Study notes: a nanobody against a ParB/Sulfiredoxin domain protein

The target is the ParB/Sulfiredoxin domain-containing protein from Pseudomonas putida, shown here as a stretch that may be only one domain of it. The site poses a mixed chemical problem. Much of it is greasy: L6, L9, A10 and F11 in loops, L98, I101 and L102 on a helix, and V19, I62, M68 and V91 on strands. Charged and polar residues, among them D4, D7, K8, R104 and Q105, are set among these. A binder has to cover the grease without stranding the charges.

The binder is a nanobody, numbered sequentially along the chain shown rather than by an antibody scheme. In the starting model, CDR3 does most of the work. F99 lies against target L9 and I101, V101 against A10 and R104, L103 against F11, and I108 against I101 and R104. D104 and D106 form salt bridges with K86 and R104. Framework residues F37, N45 and W112 cover the helix, while A33 and T59 touch L9 and L98.

All structures and binding changes here are computed by a model; none has been measured.

Target sequence: MDIDVLDKLAFGYNDGDVVEIDPSLLVIKYPCDLENPEYCFQKGGMDWVRSVSLDEPIDVSIGDDGRMYLEDGHHRCFAASKLGKKLQAKVEIKGNPLRIILARQEASEVKKSRPPRKPEDSSPAP
Starting binder sequence: QVQLQESGGGSVQPGGSLTLSCAASGYTFSKYAMGWFRQAPGKENEGVAAIGSISSTTTYADSVKGRFTISRDNAKDTVYLRMNSLKPEDTAIYYCASFRVILDLDEIEDYWGQGTQVTVSS

Predicted structure:
Amino acid sequence: MDIDVLDKLAFGYNDGDVVEIDPSLLVIKYPCDLENPEYCFQKGGMDWVRSVSLDEPIDVSIGDDGRMYLEDGHHRCFAASKLGKKLQAKVEIKGNPLRIILARQEASEVKKSRPPRKPEDSSPAP
Amino acid sequence: QVQLQESGGGSVQPGGSLTLSCAASGYTFSKYAMGWFRQAPGKENEGVAAIGSISSTTTYADSVKGRFTISRDNAKDTVYLRMNSLKPEDTAIYYCASFRVILDLDEIEDYWGQGTQVTVSS
Repeated sequence: MDIDVLDKLAFGYNDGDVVEIDPSLLVIKYPCDLENPEYCFQKGGMDWVRSVSLDEPIDVSIGDDGRMYLEDGHHRCFAASKLGKKLQAKVEIKGNPLRIILARQEASEVKKSRPPRKPEDSSPAP
Repeated sequence: QVQLQESGGGSVQPGGSLTLSCAASGYTFSKYAMGWFRQAPGKENEGVAAIGSISSTTTYADSVKGRFTISRDNAKDTVYLRMNSLKPEDTAIYYCASFRVILDLDEIEDYWGQGTQVTVSS
């Protein structure tokens, strides 16, 4: 089956697919959980960080504001950040694609009218 | 060089119809999502409609559902917006856009046309 192109081209992902992302791009809110990663890090330091399995994808959502929100996987996200690693993420698109596109355009400081560029390297750099 | 050129704008009476076209050149049109956006004087930009590159998946703003239809012809590198039952509140500059989101870099790759005026008045 062809990929749901509208969602992919709006976010670079299929809805529900697993993709690799940098933890620094996520908006992180901690639940009311006494085991937040800062406490574990204070107690175990890098030994604890290295003990966190990064095998399971984290859960991420994208809202109308165009931002990516961490839904589950807070310890994995923290550990990956300390190790300088990207994570596999399952992304759910919750926002309206038309709103997300405009929000991301407005957030980009270079976003006015981008210079034309052919995306398949048919215009190599000088 | 990438170019997006809108055409088909103009003035019509309420209840009238127009079809906008956007001709793309300078890139592989079939690999990008296309959309129509509009801005009326004193208002924020509003997404109107979008269409995927491979699938026939479309989305519309609630304010235009049932009245507007987006389509694309990859053989002609052109996207269309058929607008029926036009209302004065549809008056705006309409922009064609080609886009994809680059999440790795927290960026959007997009190309925009110059816009075409649509005026709906009696």

Each mutant is compared with the parent, meaning the best design so far.

1. Q: F99 is a large aromatic residue in CDR3. What does the substitution F99→S do?
A: Predicted binding is far weaker, and the parent stays. In the parent, F99 rests on target L9 and I101. The mutant has no pose the model can settle on, so its new contacts cannot be read. Serine is small and polar, and probably cannot replace the hydrophobic cover that phenylalanine gives.

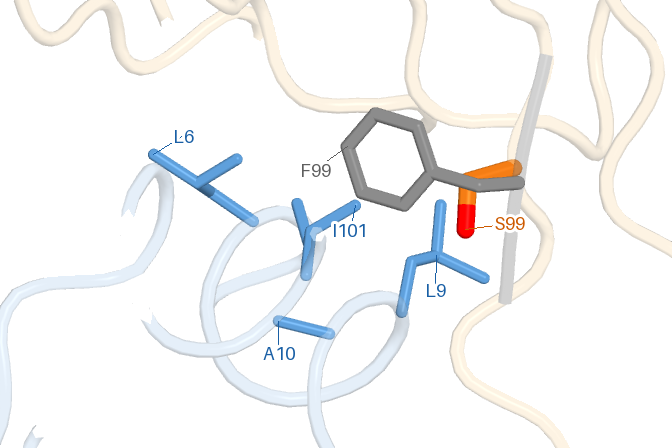
F99→S modelled on the earlier design's pose, with the old side chain gray, the new one orange and target residues L6, L9, A10 and I101 blue. These views use one predicted model apiece and draw its polar contacts as dashes; only those that persist from model to model count as bonds in the text.

2. Q: Suppose position 99 stays hydrophobic but loses its ring, while a ring is added nearby in CDR3: F99→L/E109→Y. How does this mutant fare?
A: It is a much poorer predicted binder, so the parent is kept. F99 touches L9 and I101, whereas E109 has no lasting contact with the target. The model again fails to place the mutant reliably. Leucine is smaller than phenylalanine and may cover less, but the two substitutions arrive together and cannot be judged apart.

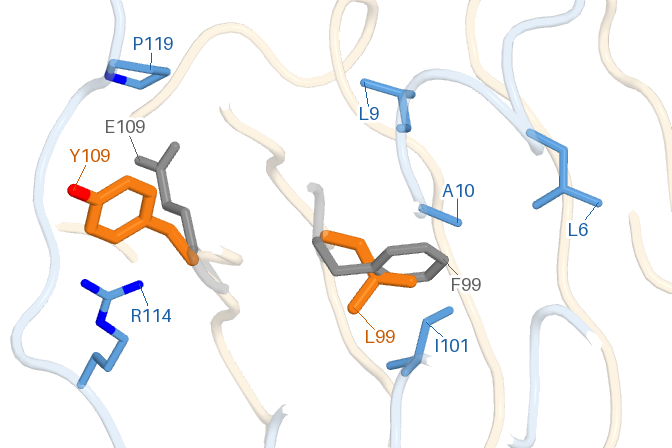
F99→L/E109→Y modelled on the earlier design's pose, near target residues L9, I101, R114 and P119.

3. Q: L103 sits in the middle of CDR3. Does a larger, aromatic side chain help, as in L103→F?
A: Predicted affinity is essentially unchanged, and the parent stays. L103 touches only F11 of the target. F103 keeps that contact and adds V19, I62 and V91 as the pose shifts. The bigger side chain reaches more hydrophobic surface, yet the model sees no net benefit, and the contacts do not say why.

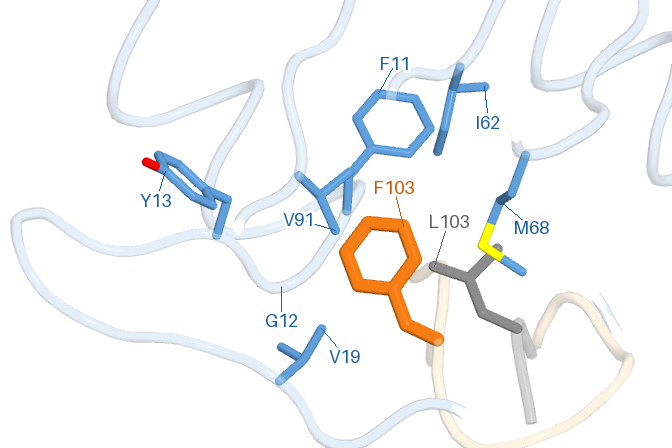
L103→F beside target residues F11, V19, I62 and V91.

4. Q: In CDR2, G52→R/T58→S puts a long, positively charged side chain in place of a glycine and trims a threonine. What follows?
A: The pair is predicted to impair binding severely, and the parent is retained. Neither G52 nor T58 has a steady contact with the target beforehand, and the mutant's pose is too uncertain to interpret. Arginine brings both bulk and charge to a spot that had neither, which may be disruptive, but the pairing leaves the cause open.

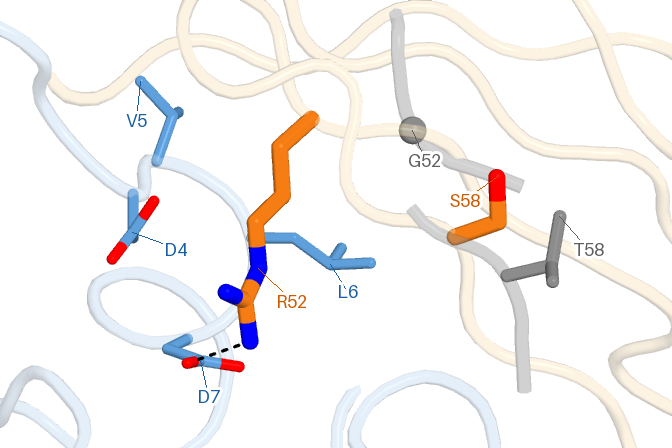
G52→R/T58→S near target residues D4, V5, L6 and D7.

5. Q: What if position 52 takes a smaller polar residue, and a CDR3 aspartate loses its charge: G52→T/D110→N?
A: Predicted binding is again far weaker, and nothing is carried forward. G52 makes no steady contact in the parent, and D110 only grazes target Q105. With so little contact to lose, and no dependable pose for the mutant, the interface does not explain the size of the drop.

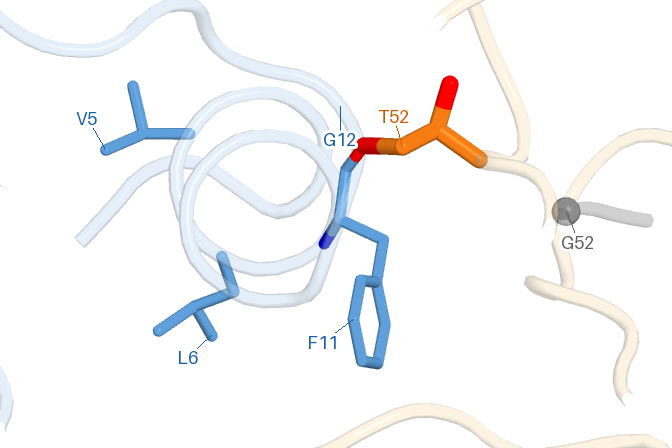
G52→T near target residues V5, L6, F11 and G12.

6. Q: T28→N/Y111→A changes one residue in CDR1 and one late in CDR3. Do residues away from the main contacts matter?
A: In this case the mutant is a far poorer predicted binder, and the parent holds. Neither T28 nor Y111 steadily touches the target, and the mutant's placement is unreliable. Y111→A removes a large aromatic side chain that might help support the loop, though the contacts cannot confirm this.

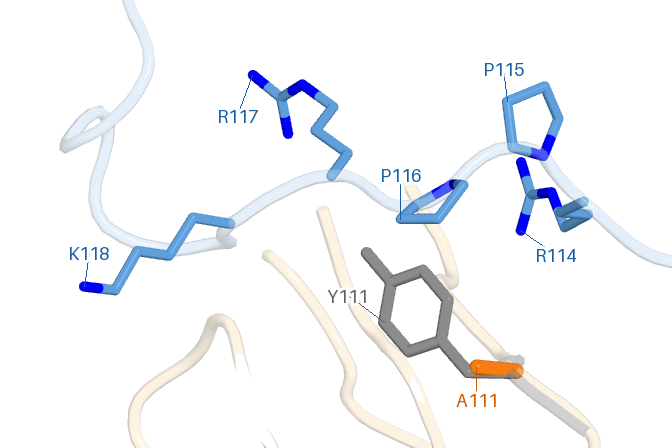
Y111→A modelled on the earlier design's pose, near target residues R114, P115, P116, R117 and K118.

7. Q: Tyrosine keeps the ring of F99 but adds a hydroxyl. What happens in F99→Y/E109→G?
A: Predicted affinity decreases sharply, so the parent remains. F99 lies on L9 and I101; E109 contributes no steady contact. The model offers no trustworthy pose for the pair. Tyrosine is more polar than phenylalanine, which may suit this greasy patch less well, but E109→G also changes the loop and could be responsible.

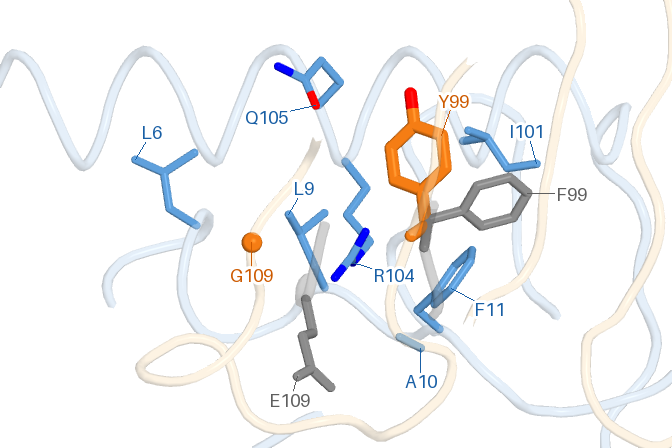
F99→Y/E109→G near target residues L9, A10, I101 and R104.

8. Q: Two neighbours in CDR1 change together in K31→Y/Y32→I. What is the effect?
A: The mutant is predicted to bind far less well, and the parent stays in place. K31 and Y32 both lack steady target contacts, and no mutant pose stands out. The pair removes a positive charge and moves the aromatic ring by one position, but nothing in the contacts shows which change matters.

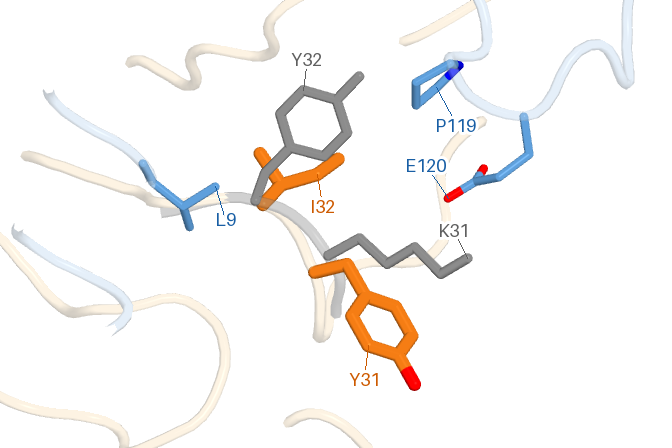
K31→Y/Y32→I modelled on the earlier design's pose, near target residues L9, P119 and E120.

9. Q: A33→D/G52→Y places a negative charge in CDR1 and a large aromatic in CDR2. Does the site accept them?
A: Apparently not: predicted binding is much weaker, and the parent is unchanged. A33 rests on target L9, while G52 has no steady contact. The mutant's pose is left unresolved. A charged aspartate is a poor match for leucine, a plausible reason for part of the loss, though G52→Y may contribute too.

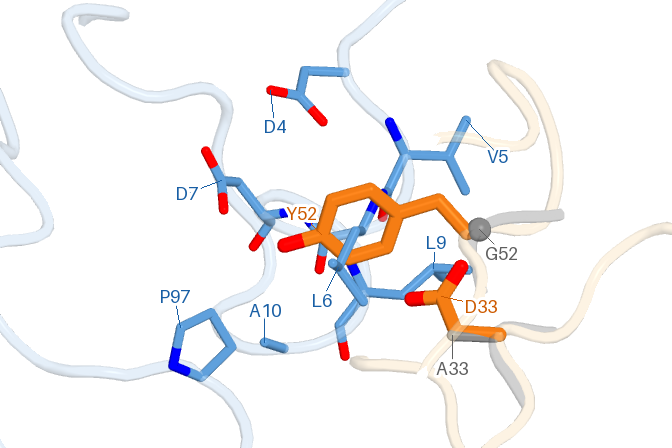
A33→D/G52→Y modelled on the earlier design's pose, near target residues L6, D7, L9 and P97.

10. Q: I102→L, in CDR3, exchanges one hydrophobic residue for another of the same size. Can so small a substitution matter?
A: Yes, it is a better predicted binder, and L102 is carried into the new parent. The side chain itself explains little, since both I102 and L102 only brush against R104. The whole pose shifts, however, so the gain may come from a changed fit elsewhere.

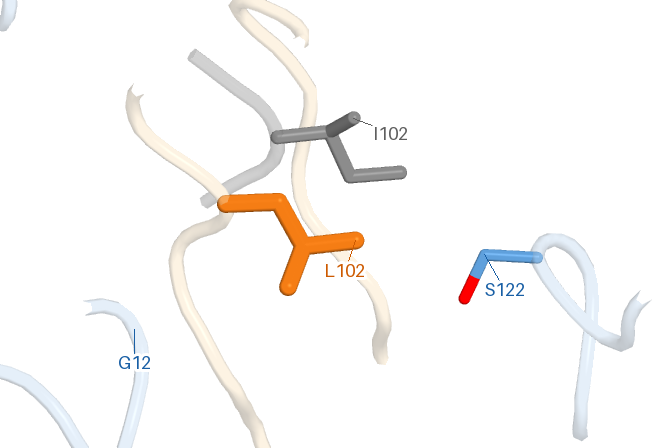
I102→L, with target residues G12 and S122 drawn.

11. Q: With L102 in place, G52→E/F99→Y adds a negative charge in CDR2 and a hydroxyl in CDR3. Is this an improvement?
A: No, predicted binding is weaker, and the parent stays. G52 had grazed L6 and D7; E52 lies against G12. Y99 keeps the contact with I101. K31 gains a salt bridge with D7, T59 reaches P97 and R100 reaches L6, but N45 loses L102 and the backbone of E107 loses its hydrogen bond to R104. The new contacts evidently do not compensate in the model.

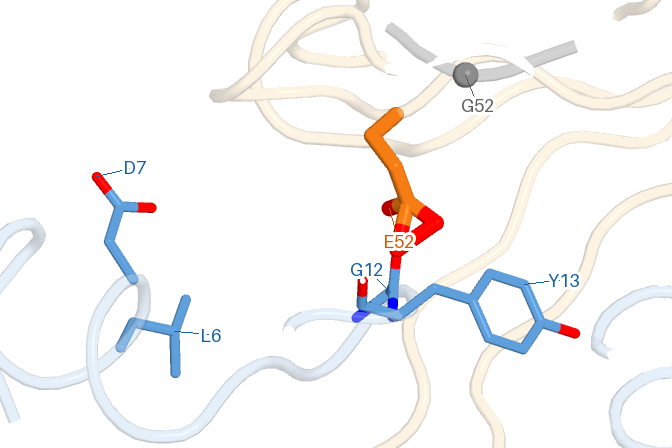
G52→E near target residues L6, D7, G12 and Y13.

12. Q: T59→V/I108→H makes a CDR2 residue greasier and a CDR3 residue more polar. Which way does the balance fall?
A: The mutant is a poorer predicted binder, so the parent is kept. V59 holds on to L98 but gives up L6. I108 had covered I101 and R104, and H108 has no steady contact at all. Losing hydrophobic cover at 108 is a likely cost, although the pose differs and T59→V changes too.

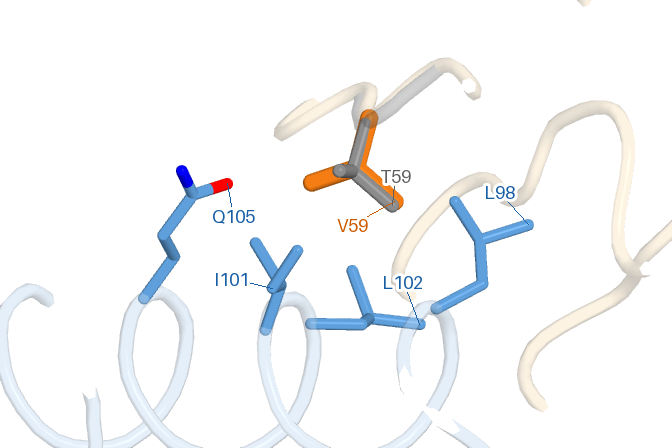
T59→V, with the old binder laid onto the new pose, near target residues L98, I101, L102 and Q105.

13. Q: Both substitutions in G52→I/D106→F add hydrophobic bulk, one in CDR2 and one in CDR3. Does more grease help?
A: It is predicted to impair binding greatly, and the parent remains. In this parent G52 skims L6 and D7, and D106 has only slight contact with L25, M68 and R104. No clear mutant pose emerges. The added bulk may not fit at one or both positions, but the pair cannot tell us which.

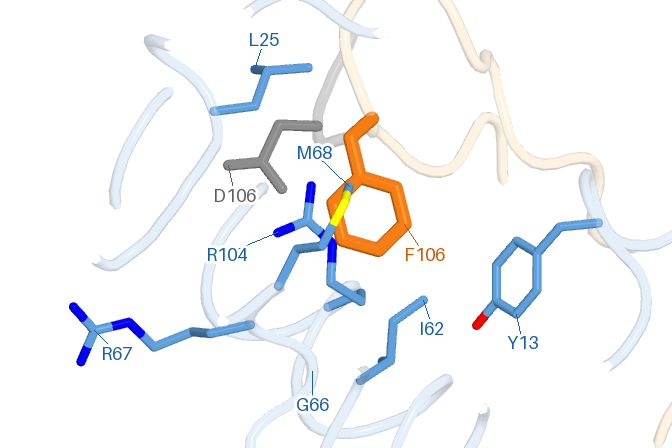
D106→F near target residues L25, I62, M68 and R104.

14. Q: A50→I/Y111→V enlarges a small CDR2 side chain and shrinks an aromatic one in CDR3. What is the result?
A: Predicted affinity falls steeply, and neither change is kept. A50 sits against L6 and Y111 against P119 in the parent, but the mutant's own contacts are not reliably defined. Extra bulk at 50 and a lost ring at 111 are both possible causes.

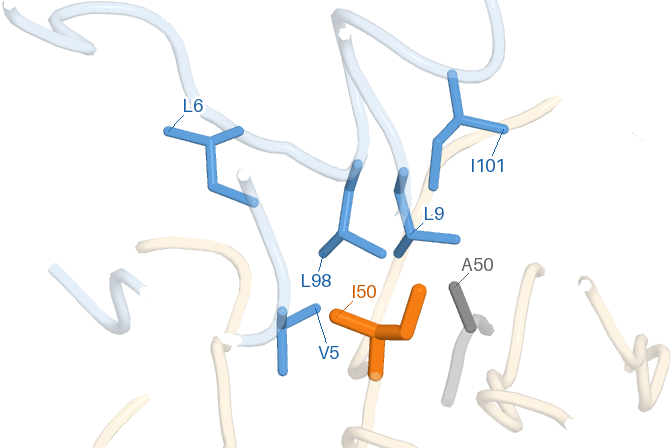
A50→I near target residues V5, L6, L9, L98 and I101.

15. Q: D106→E/Y111→R lengthens an acidic side chain and replaces an aromatic with a positive charge. Can a longer acid find a partner?
A: It does, yet predicted binding is weaker and the parent stays. E106 touches R67 and M68, forms a salt bridge with R67 and hydrogen-bonds to the backbone of M68. Meanwhile R111 loses the contact with P119. New polar contacts do not guarantee a gain, and the pose shifts as well.

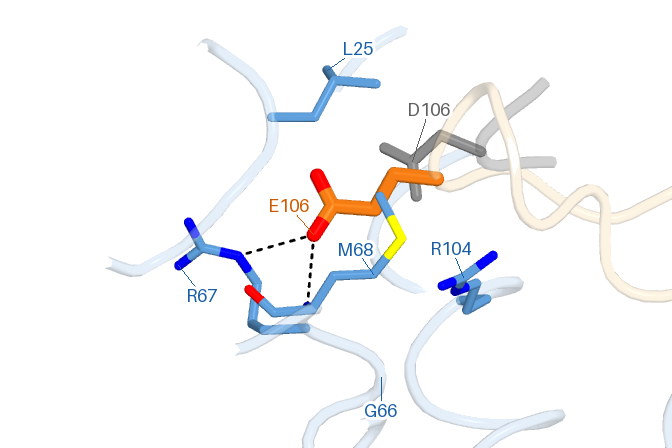
D106→E near target residues L25, R67, M68 and R104.

16. Q: R100→F/D106→I swaps two charged CDR3 residues for hydrophobic ones. How does the model respond?
A: This mutant is a poorer predicted binder, and the parent is retained. I106 now covers L25 and M68, and its backbone hydrogen-bonds to R104. Against that, F100 merely skims A10, where R100 had packed, and the backbone of E107 loses its hydrogen bond to R104. Better cover at 106 is not enough in this combination.

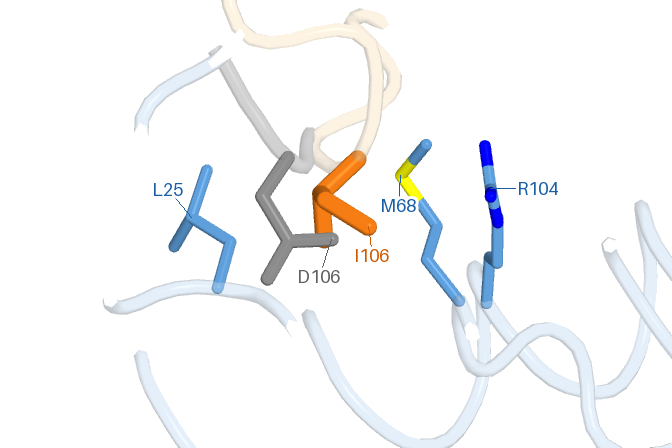
D106→I near target residues L25, M68 and R104.

17. Q: I54→F/D106→P puts an aromatic in CDR2 and a rigid, uncharged residue in CDR3. What does this pair do?
A: It is predicted to improve binding, and both F54 and P106 enter the new parent. F54 keeps its backbone hydrogen bond to D7 and its packing there, but gives up F11. P106 lies against L25 and M68, where D106 had little contact. Removing a charge beside these hydrophobic residues may help, but I106 did that too in a weaker mutant, so the gain belongs to the pair.

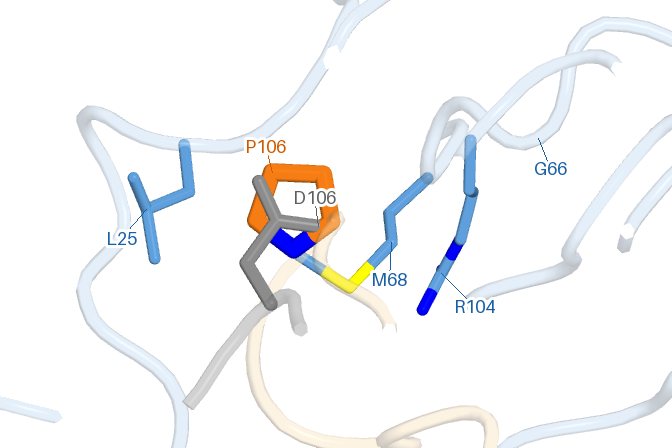
D106→P near target residues L25, G66, M68 and R104.

18. Q: S56→G strips a small polar side chain from CDR2. Does the loop need it?
A: Predicted binding is about the same, and the parent stays. Position 56 has no steady target contact before or after. The pose shifts, with F54 losing its packing on D7 and R100 losing F11, yet the model registers no clear penalty.

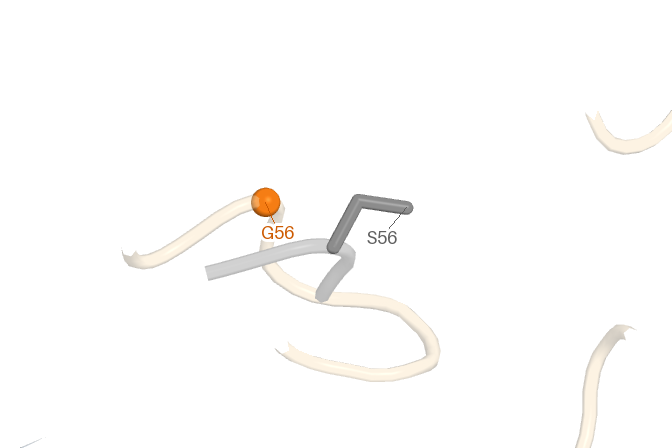
S56→G, with no target residue close enough to be drawn.

The best design overall is therefore the starting nanobody with I54→F, I102→L and D106→P. It is a far better predicted binder than the start, though confidence in its modelled interface is only moderate.

Final binder sequence: QVQLQESGGGSVQPGGSLTLSCAASGYTFSKYAMGWFRQAPGKENEGVAAIGSFSSTTTYADSVKGRFTISRDNAKDTVYLRMNSLKPEDTAIYYCASFRVLLDLPEIEDYWGQGTQVTVSS

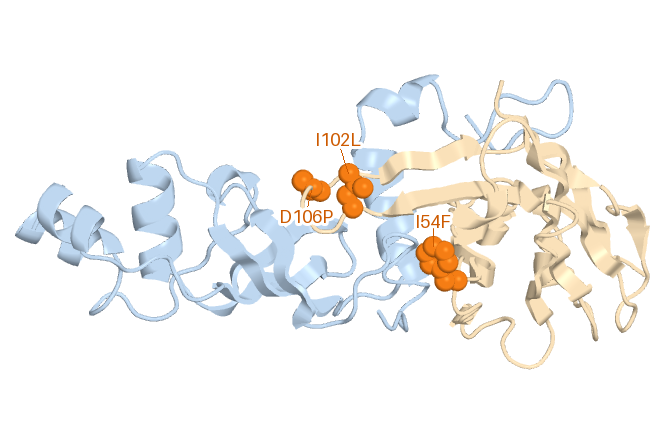
The whole final complex, with the target pale blue, the binder pale orange and the side chains that differ from the start as orange spheres.

What does this target want from a binder? The predictions favor hydrophobic cover from CDR3. Position 99 is the clearest case: F99→S alone is heavily penalized, so a large hydrophobic side chain against I101 looks important. Leucine and tyrosine also do poorly there, but only alongside other substitutions. Position 103 accepts leucine or phenylalanine about equally, and position 102 favors leucine over isoleucine. Isoleucine at 108 covers I101 and R104, and histidine loses both contacts in a weaker pair.

At 106, proline belongs to a successful pair, while phenylalanine, glutamate and isoleucine all appear in weaker ones. Contact with L25 and M68 is therefore not sufficient by itself.

In CDR2, the final model hydrogen-bonds to target D7 through S53, F54 and S55, so that stretch seems worth preserving. Glycine is the cautious choice at 52, since arginine, threonine, tyrosine, glutamate and isoleucine all occur in weaker mutants, though never alone. Tyrosine at 111 deserves the same caution: alanine, valine and arginine each come with a loss, again in pairs. Position 56 tolerates glycine.

The predictions advise against a small polar residue at 99 and, less certainly, against a charge at 33 beside L9. They also warn against counting contacts: several mutants gain them without any predicted benefit.